The target is a DUF1810 domain-containing protein from Pelagerythrobacter marinus.

Target sequence: MTGQDPHGLCRFLRAQGCIYDTAVERLRRGTCHADWTHAIFPPLAGLSRDETTERFALRSIDEAAAYLEHAVLGARYRRCVGELAPHLAKPPYCLFGPCDTMRLWSSLTLFEAVEPAPAFTAVLDAWFAGRREERTLERLGRTAPHGGPGNRSGPGRHR

Starting binder sequence: MSELTKEERELIKKMAREVLTNWLGYSKSYFPEIDEEADKIFDEYGAENLFVLAIDVIKAVERKN

The predicted pose of the binder on its target:
Amino acid sequence: MTGQDPHGLCRFLRAQGCIYDTAVERLRRGTCHADWTHAIFPPLAGLSRDETTERFALRSIDEAAAYLEHAVLGARYRRCVGELAPHLAKPPYCLFGPCDTMRLWSSLTLFEAVEPAPAFTAVLDAWFAGRREERTLERLGRTAPHGGPGNRSGPGRHR
Amino acid sequence: MSELTKEERELIKKMAREVLTNWLGYSKSYFPEIDEEADKIFDEYGAENLFVLAIDVIKAVERKN
Repeated sequence: MTGQDPHGLCRFLRAQGCIYDTAVERLRRGTCHADWTHAIFPPLAGLSRDETTERFALRSIDEAAAYLEHAVLGARYRRCVGELAPHLAKPPYCLFGPCDTMRLWSSLTLFEAVEPAPAFTAVLDAWFAGRREERTLERLGRTAPHGGPGNRSGPGRHR
Repeated sequence: MSELTKEERELIKKMAREVLTNWLGYSKSYFPEIDEEADKIFDEYGAENLFVLAIDVIKAVERKN
């Protein structure tokens, strides 16, 4: 019998409990130098060699769906992405270092695949030229049933 | 389309190097491919978002490794 948290999402609640309010404030200001983005913008597992990134990665689209459906974590993710909107006229390196920018790109690609949302698409369009992160899409296509027309997880397809 | 400044070109290469080393985990301390592939890419894309150019440099370097 699995416990009440089969995807281990409580690790995100624990990591965020100390830093979430600070993260929102810094995103709102557009002044992010942070060691907290791993807990706020989780990517799919297997994309990075960084140990902390992999500890706070989601292992499947099912885990990502559970994350967005979580009453606290889903609301926090949408809030943090929403705080980026006023800054989209500036390039991402005004807010994030290169690895954090990669993390954000991969995270948004993953969660958009779970649940399309204008706030996710707006960041992908403004900061990533509308490109989706290819390794994320490839892994989702290999680990999930094929969808109908318009599946965004196909190999080598972006835009 | 304006040409990228020397500072902008170096920023793109620096960002690509950081991602290759710290995100993707390549153990190399030197990537001659960055200079080679970056020059090809700089002629094709504007300088509005230097990170998108860094992504293209990263992808080109990965094809050679």

Nothing here comes from a binding measurement; every structure and every effect is a computed prediction.

The first mutant is Trp23Met/Gly25Trp. The binder's Trp23, in helix 1, lies against the target's Ser48, Thr53, Cys99, Met102 and Arg103, with backbone hydrogen bonds to Ser48 and Arg49. Gly25, in the following loop, just grazes target Arg49. The predicted affinity of this pair trails far behind that of the starting design, which remains the current lead. No reliable bound arrangement emerges. Methionine may fill the site less well than a broad ring, or tryptophan may strain a turn that suits glycine.

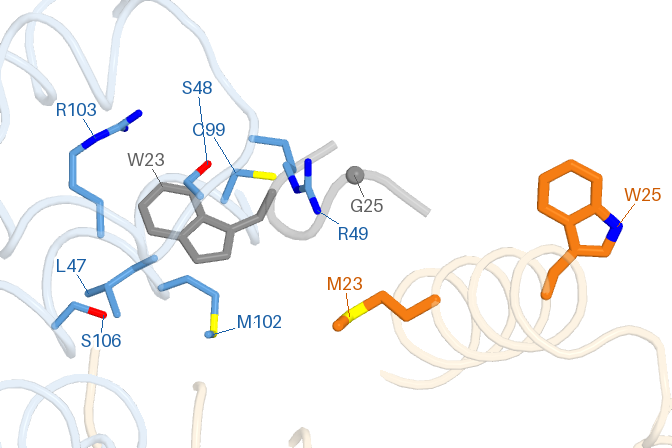
Trp23Met/Gly25Trp overlaid on the starting pose near target Ser48, Arg49 and Met102, with old side chains in gray, new ones in orange and target residues in blue. Here and below, any dashes link polar atoms that lie close in one sampled model; the discussion ignores those that don't recur across predictions.

Next comes Glu48Arg/Leu50Gln. The binder's Glu48 is a loop residue with no lasting target contact, while Leu50, in helix 3, rests against target Tyr93 and hydrogen-bonds to it through the backbone. The double mutation weakens predicted binding. Gln50 still touches and hydrogen-bonds to Tyr93, and Arg48 finds no partner. However, binder Asn49 loses its hydrogen bond to target Trp127, and binder Phe51 parts from Tyr93. Either mutation could be unsettling the start of helix 3.

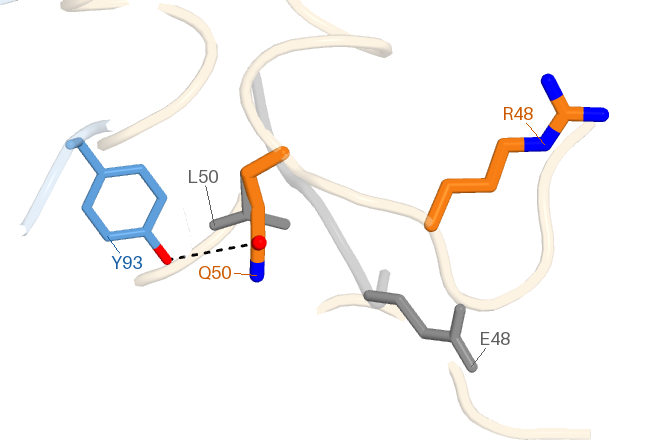
Glu48Arg/Leu50Gln, shown with target Tyr93.

Phe51Leu changes a helix 3 residue surrounded by the target's Tyr93, Pro98, Thr101, Met102 and Phe128. If you make this mutation, predicted binding drops sharply, and the binder can no longer be placed with confidence. Leucine is also hydrophobic, but it probably lacks the reach and flat face needed to fill this pocket.

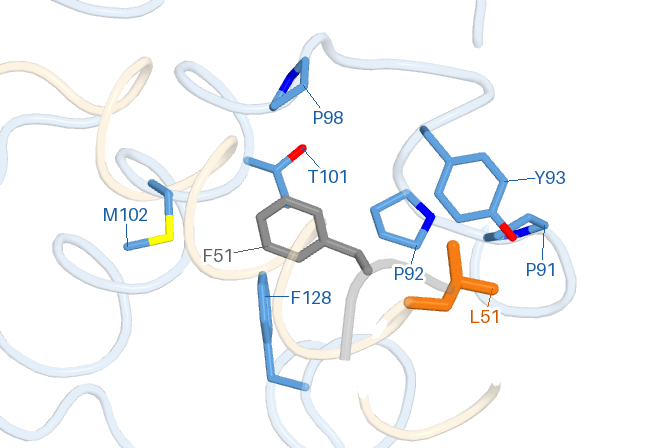
Phe51Leu overlaid on the earlier pose, among target Tyr93, Pro98, Met102 and Phe128.

Val57Ala shortens a helix 3 side chain that has no regular contact with the target. Carrying it, the binder forms a much weaker modelled interaction than the current lead does. Ala57 makes no contact either, but the pose shifts: binder Leu50 loses its hydrogen bond to target Tyr93, Phe51 leaves that same tyrosine, and Val52 leaves target Ala129. The valine may support the binder's own fold.

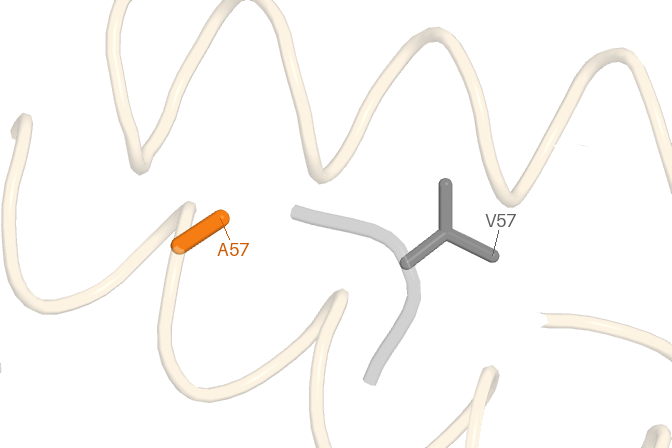
Val57Ala, with the old binder overlaid on the new pose and no target residue close enough to draw.

Asn49Tyr sits in the loop before helix 3, where the asparagine touches target Pro92 and hydrogen-bonds to the backbone of Trp127. In the prediction, this mutation hurts binding badly. The binder docks differently, with Tyr49 against the target's Trp105 and Glu134 and hydrogen-bonded to the Glu134 backbone. The original site seems to suit a small polar group better than a large ring.

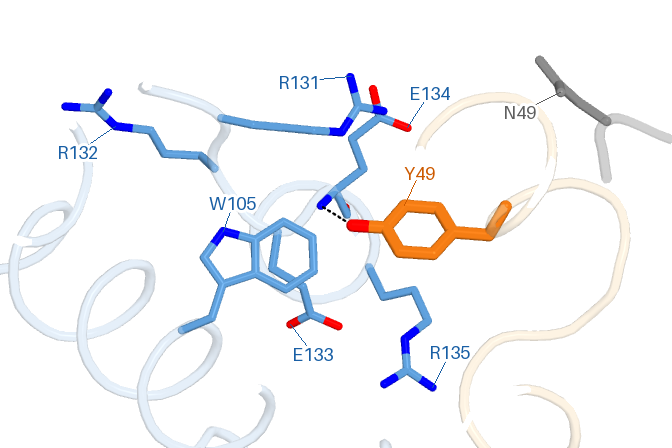
Asn49Tyr near target Trp105 and Glu134, with the old binder overlaid on the new pose.

Leu24Ile alters a helix 1 residue that only brushes the target's Leu47, Arg49 and Arg135. As far as predicted binding goes, it is highly detrimental, and no dependable complex results. Such light contacts hardly explain this. One possibility is that isoleucine, which branches closer to the backbone, fits poorly at the end of the helix.

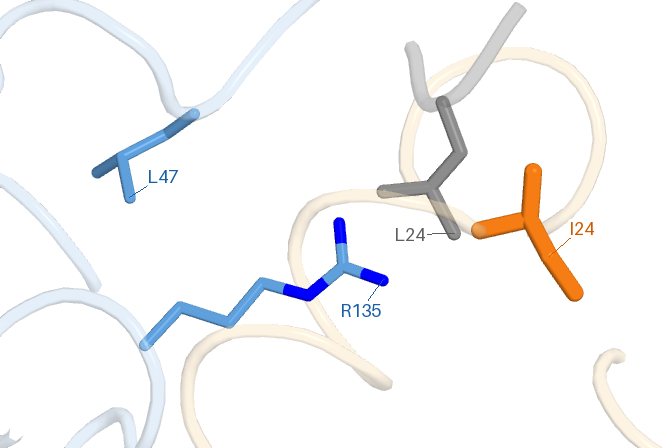
Leu24Ile overlaid on the earlier pose, near target Leu47 and Arg135.

Val52Ile adds one carbon to a helix 3 residue that meets the target's Phe128 and Ala129. Its predicted affinity roughly equals that of the current lead, so valine stays. Ile52 touches the same two residues, suggesting that there is room for the extra carbon but little to gain from it.

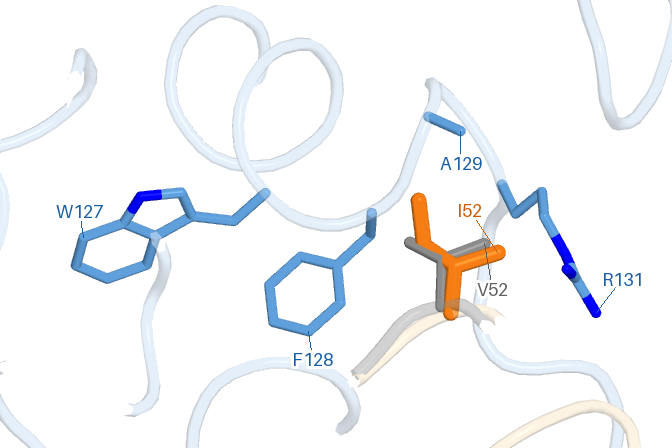
Val52Ile beside target Phe128 and Ala129.

Leu4Lys lies near the start of helix 1, where the leucine makes no sustained contact with the target. This mutation greatly strengthens predicted binding, and the mutant becomes the current lead. Lys4 has no steady target partner either, so contacts do not explain the gain. A charged side chain may simply suit this part of the binder better than a greasy one.

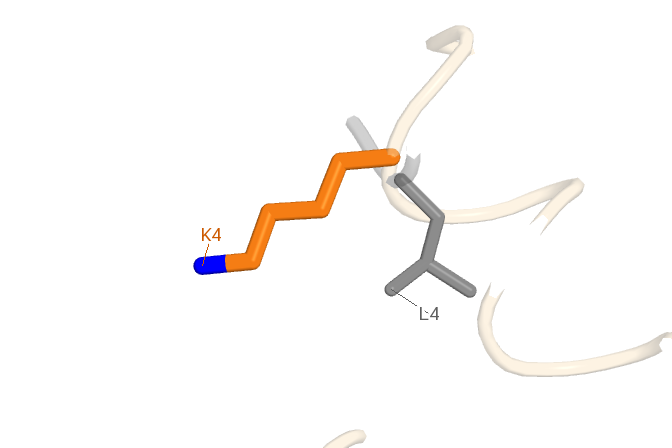
Leu4Lys, with no target residue near enough to be drawn.

With Lys4 carried forward, the next mutant is Gly25His/Asn49Trp. Both are loop positions in the binder: Gly25 skims target Arg49, and Asn49 hydrogen-bonds to the backbone of target Trp127. Make these two mutations and predicted binding falls steeply, with no trustworthy placement on the target. The result echoes the earlier bulky replacements at both positions, though the blame cannot be divided between them.

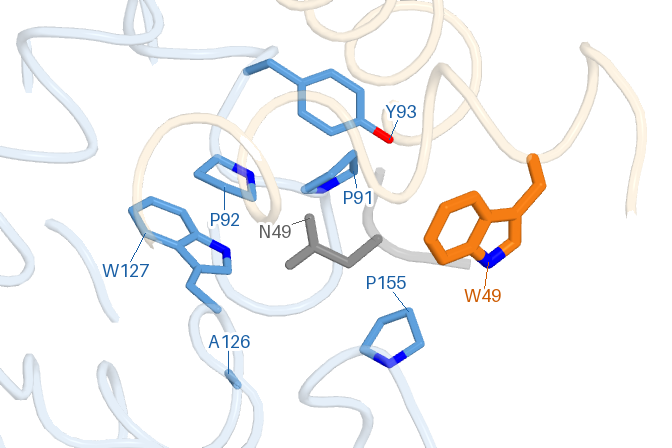
Asn49Trp from Gly25His/Asn49Trp, overlaid on the earlier pose near target Pro92, Tyr93 and Trp127.

Ile41Val/Ile55Asp pairs a helix 2 residue that has no steady target contact with a helix 3 residue that leans on target Trp105. With both mutations, the modelled interaction about matches that of the current lead, and neither is kept. Val41 stays out of contact, while Asp55 still touches Trp105 and adds a salt bridge to target Arg135.

Elsewhere, binder Asn49, Phe51 and Val52 gain contacts with target Ala129, Trp105 and Arg131, respectively. Binder Val19 leaves target Met102, and the hydrogen bonds from Asn49 and Leu50 disappear. The gains and losses may cancel.

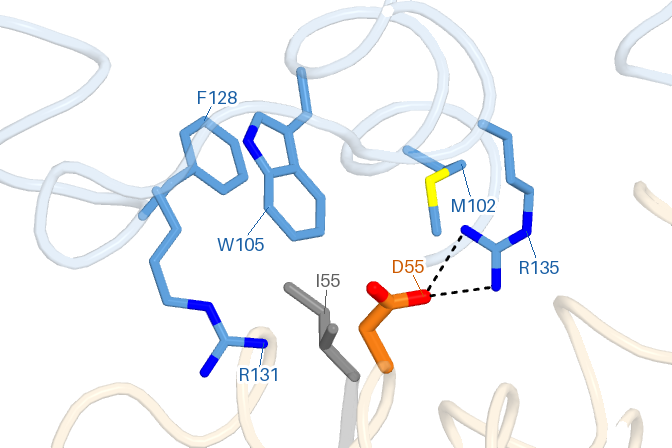
Ile55Asp from Ile41Val/Ile55Asp, with target Trp105, Arg131 and Arg135.

In Val19Ala/Asp56Trp, the helix 1 valine touches the target's Pro98 and Met102, and the helix 3 aspartate forms a salt bridge with target Arg131. The computed verdict is that this pair hurts binding severely, leaving no credible docked structure. It shrinks a hydrophobic contact and replaces a complementary charge with a bulky ring, and either could be responsible.

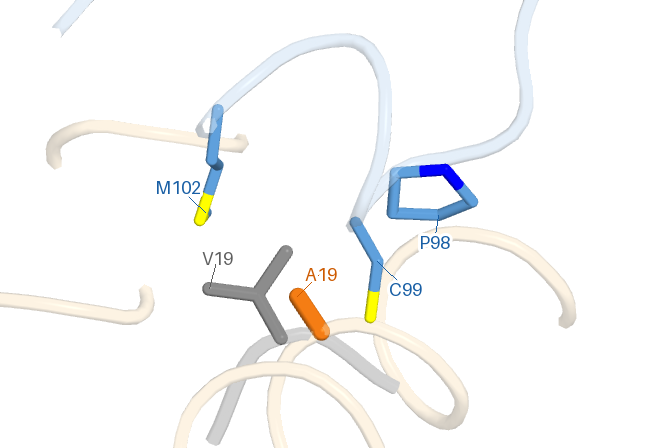
Val19Ala from Val19Ala/Asp56Trp, near target Pro98, Cys99 and Met102.

Ile55Thr puts a smaller, polar side chain where the binder's isoleucine meets target Trp105. For predicted binding, it is essentially neutral, and the current lead stands. Thr55 keeps the Trp105 contact. The Leu50 hydrogen bond and the Phe51 contact with target Tyr93 go, as does the Val52 contact with target Ala129. These same losses accompanied Val57Ala, so they are unlikely to explain that mutant's large drop by themselves.

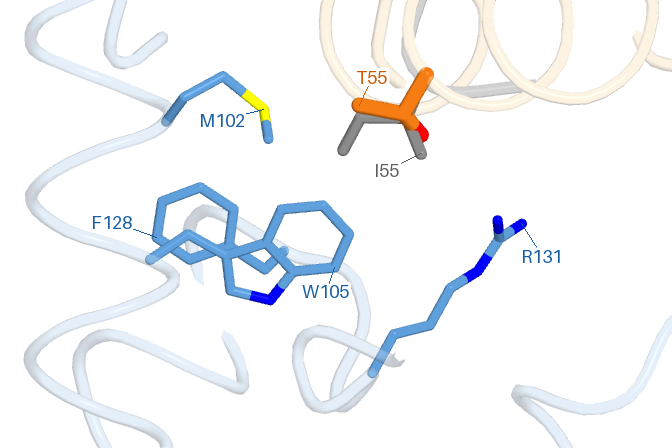
Ile55Thr with target Met102, Trp105, Phe128 and Arg131.

Ile55Ala trims the same Trp105-facing side chain to a methyl group. The expected affinity is about level with that of the current lead, which keeps its isoleucine. Ala55 still reaches Trp105, and binder Phe51 and Val52 pick up target Trp105 and Arg131. Meanwhile, binder Val19 loses target Met102, and the Leu50 hydrogen bond and Phe51 contact with target Tyr93 lapse. Position 55 appears tolerant, perhaps because its neighbors can adjust.

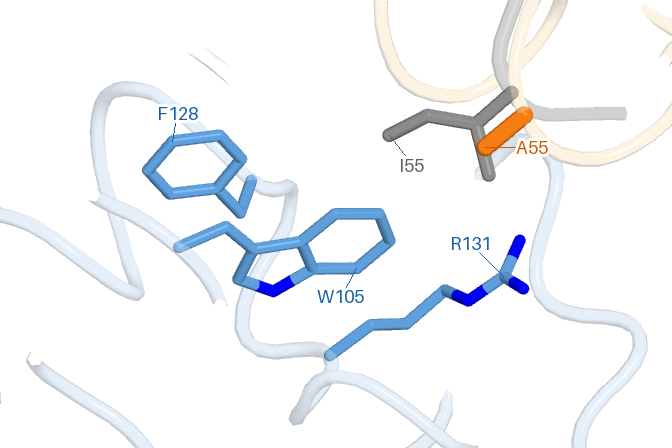
Ile55Ala with target Trp105, Phe128 and Arg131.

Asn49Tyr now returns on the Lys4 background, where the binder's asparagine still hydrogen-bonds to the backbone of target Trp127. The mutation greatly weakens predicted binding, and this time no convincing pose is found. That adds to the case that a large ring is a poor substitute for this compact hydrogen-bonding group.

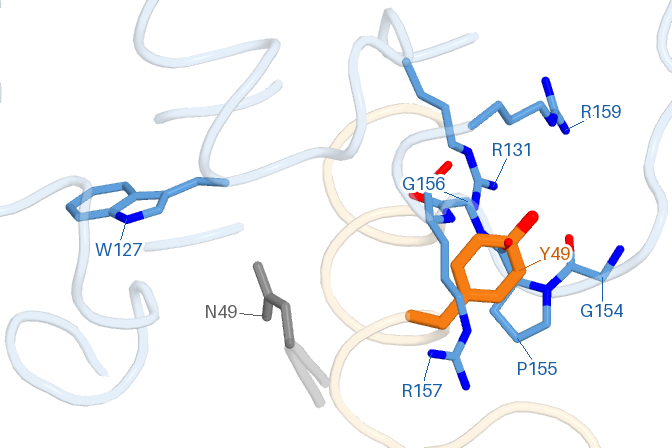
Asn49Tyr overlaid on the earlier pose, near target Trp127 and Arg131.

Glu18Leu swaps a charged helix 1 residue, resting against target Pro98, for a hydrophobic one. If you make this mutation, predicted binding goes down a long way, and the binder's position becomes uncertain. Leucine might seem a natural partner for proline, and that one contact does not explain the loss. The glutamate may be useful because its charged tip can face water at the rim of the interface.

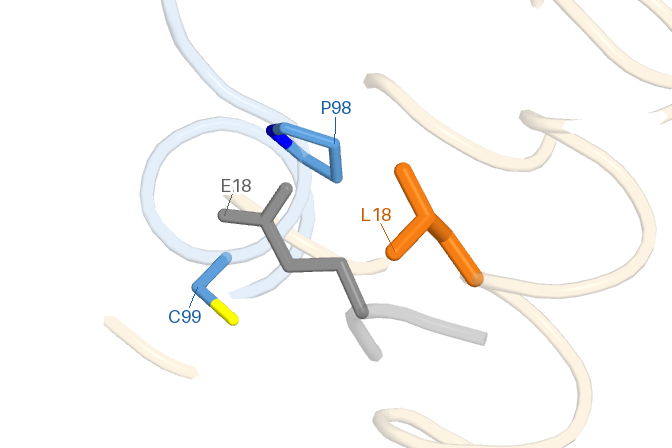
Glu18Leu overlaid on the earlier pose, beside target Pro98 and Cys99.

Leu20Ala/Trp23Tyr changes two residues in helix 1. Leu20 has no persistent target contact, whereas Trp23 nestles among the target's Ser48, Thr53, Cys99, Met102 and Arg103. Carrying both mutations, the binder forms a stronger predicted interaction than the current lead and takes its place.

Tyr23 preserves all those contacts and the backbone hydrogen bonds to Ser48 and Arg49, while Ala20 stays clear of the target. Binder Leu24, Phe51 and Val52 gain contacts with target Arg135, Trp105 and Arg131, respectively. The Leu50 hydrogen bond and Phe51 contact with target Tyr93 are lost, along with the Val52 contact with target Ala129. Smaller side chains may let the helices settle more comfortably, but neither mutation can be credited alone.

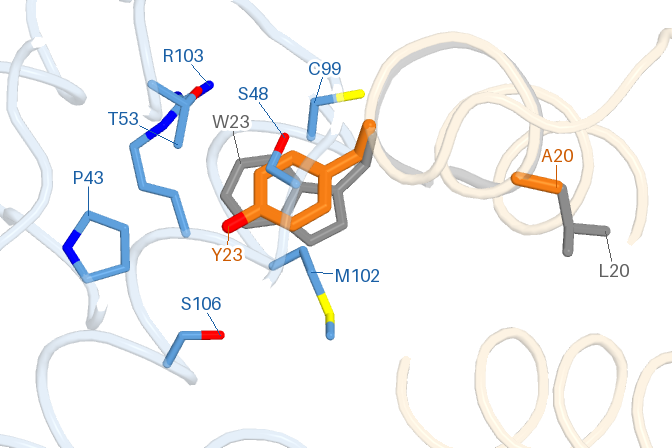
Leu20Ala/Trp23Tyr with target Ser48, Thr53, Cys99, Met102 and Arg103.

Tyr23Gln/Lys59Met replaces that newly installed ring along with a helix 3 lysine, which forms a salt bridge with target Glu134 but sits near the like charge of target Arg131. When evaluated computationally, the pair hurts binding and is not kept. Gln23 retains the backbone hydrogen bonds and touches target Cys99 and Met102, but no longer lies against Ser48, Thr53 or Arg103.

Met59 touches target Arg135, shedding both the repulsion and the salt bridge. Binder Val19 gains target Cys99, while Leu24 loses its contact with Arg135 and Glu62 its salt bridge to it. A less filled site at position 23 and weaker charge pairing could both contribute.

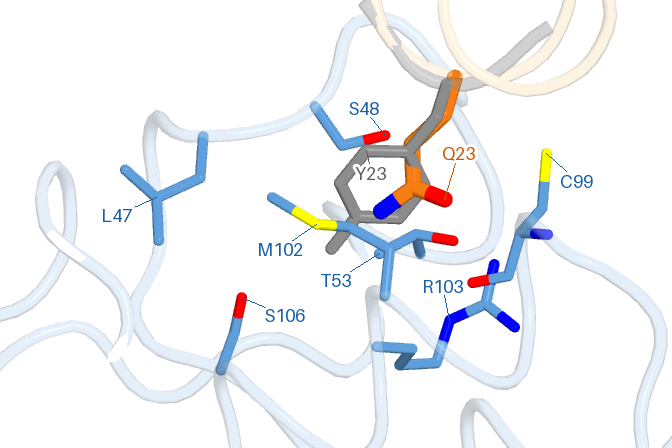
Tyr23Gln from Tyr23Gln/Lys59Met, with target Ser48, Thr53, Cys99, Met102 and Arg103.

The best design overall is Leu4Lys/Leu20Ala/Trp23Tyr, with a confidently modelled interface and far better predicted binding than the start.

Final binder sequence: MSEKTKEERELIKKMAREVATNYLGYSKSYFPEIDEEADKIFDEYGAENLFVLAIDVIKAVERKN

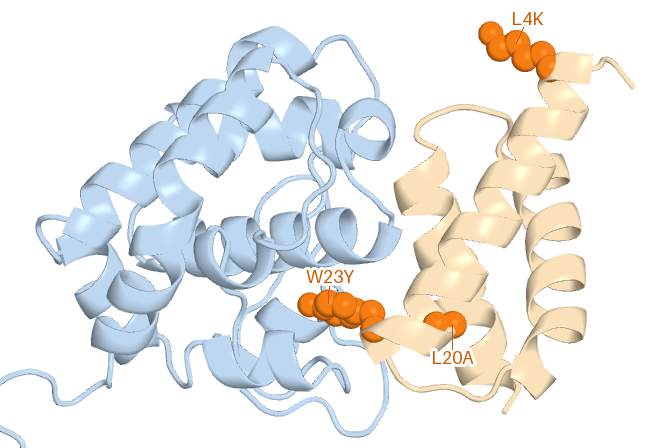
The final complex, with the target in pale blue, the binder in pale orange and the side chains that differ from the start as orange spheres.

For this target, the predictions favor two aromatic anchors on the binder. Phe51 fills the pocket formed by the target's Pro98, Thr101, Met102, Trp105 and Phe128, where leucine falls short. Position 23 appears to want a ring between target Ser48 and Arg103, with tyrosine doing best in combination with Ala20. Around these anchors, the binder's Leu11, Met15, Val19 and Leu50 cover target Tyr93 and Pro98 with hydrophobic side chains, and position 52 accepts valine or isoleucine against target Phe128.

On the polar side, the favored design keeps the binder's Asn49 hydrogen-bonded to the backbone of target Trp127. Its Asp56, Lys59 and Glu62 pair with the target's Arg131, Glu134 and Arg135, although none of these salt bridges was tested alone. Binder position 55 tolerates smaller or polar residues.

The predictions argue against large rings at binder position 49, and possibly against bulk in place of Gly25. They also disfavor Glu18Leu, Leu24Ile and Val57Ala, however harmless those look. Residues off the interface deserve attention too, since the largest predicted gain comes from lysine at position 4, which makes no steady contact with the target.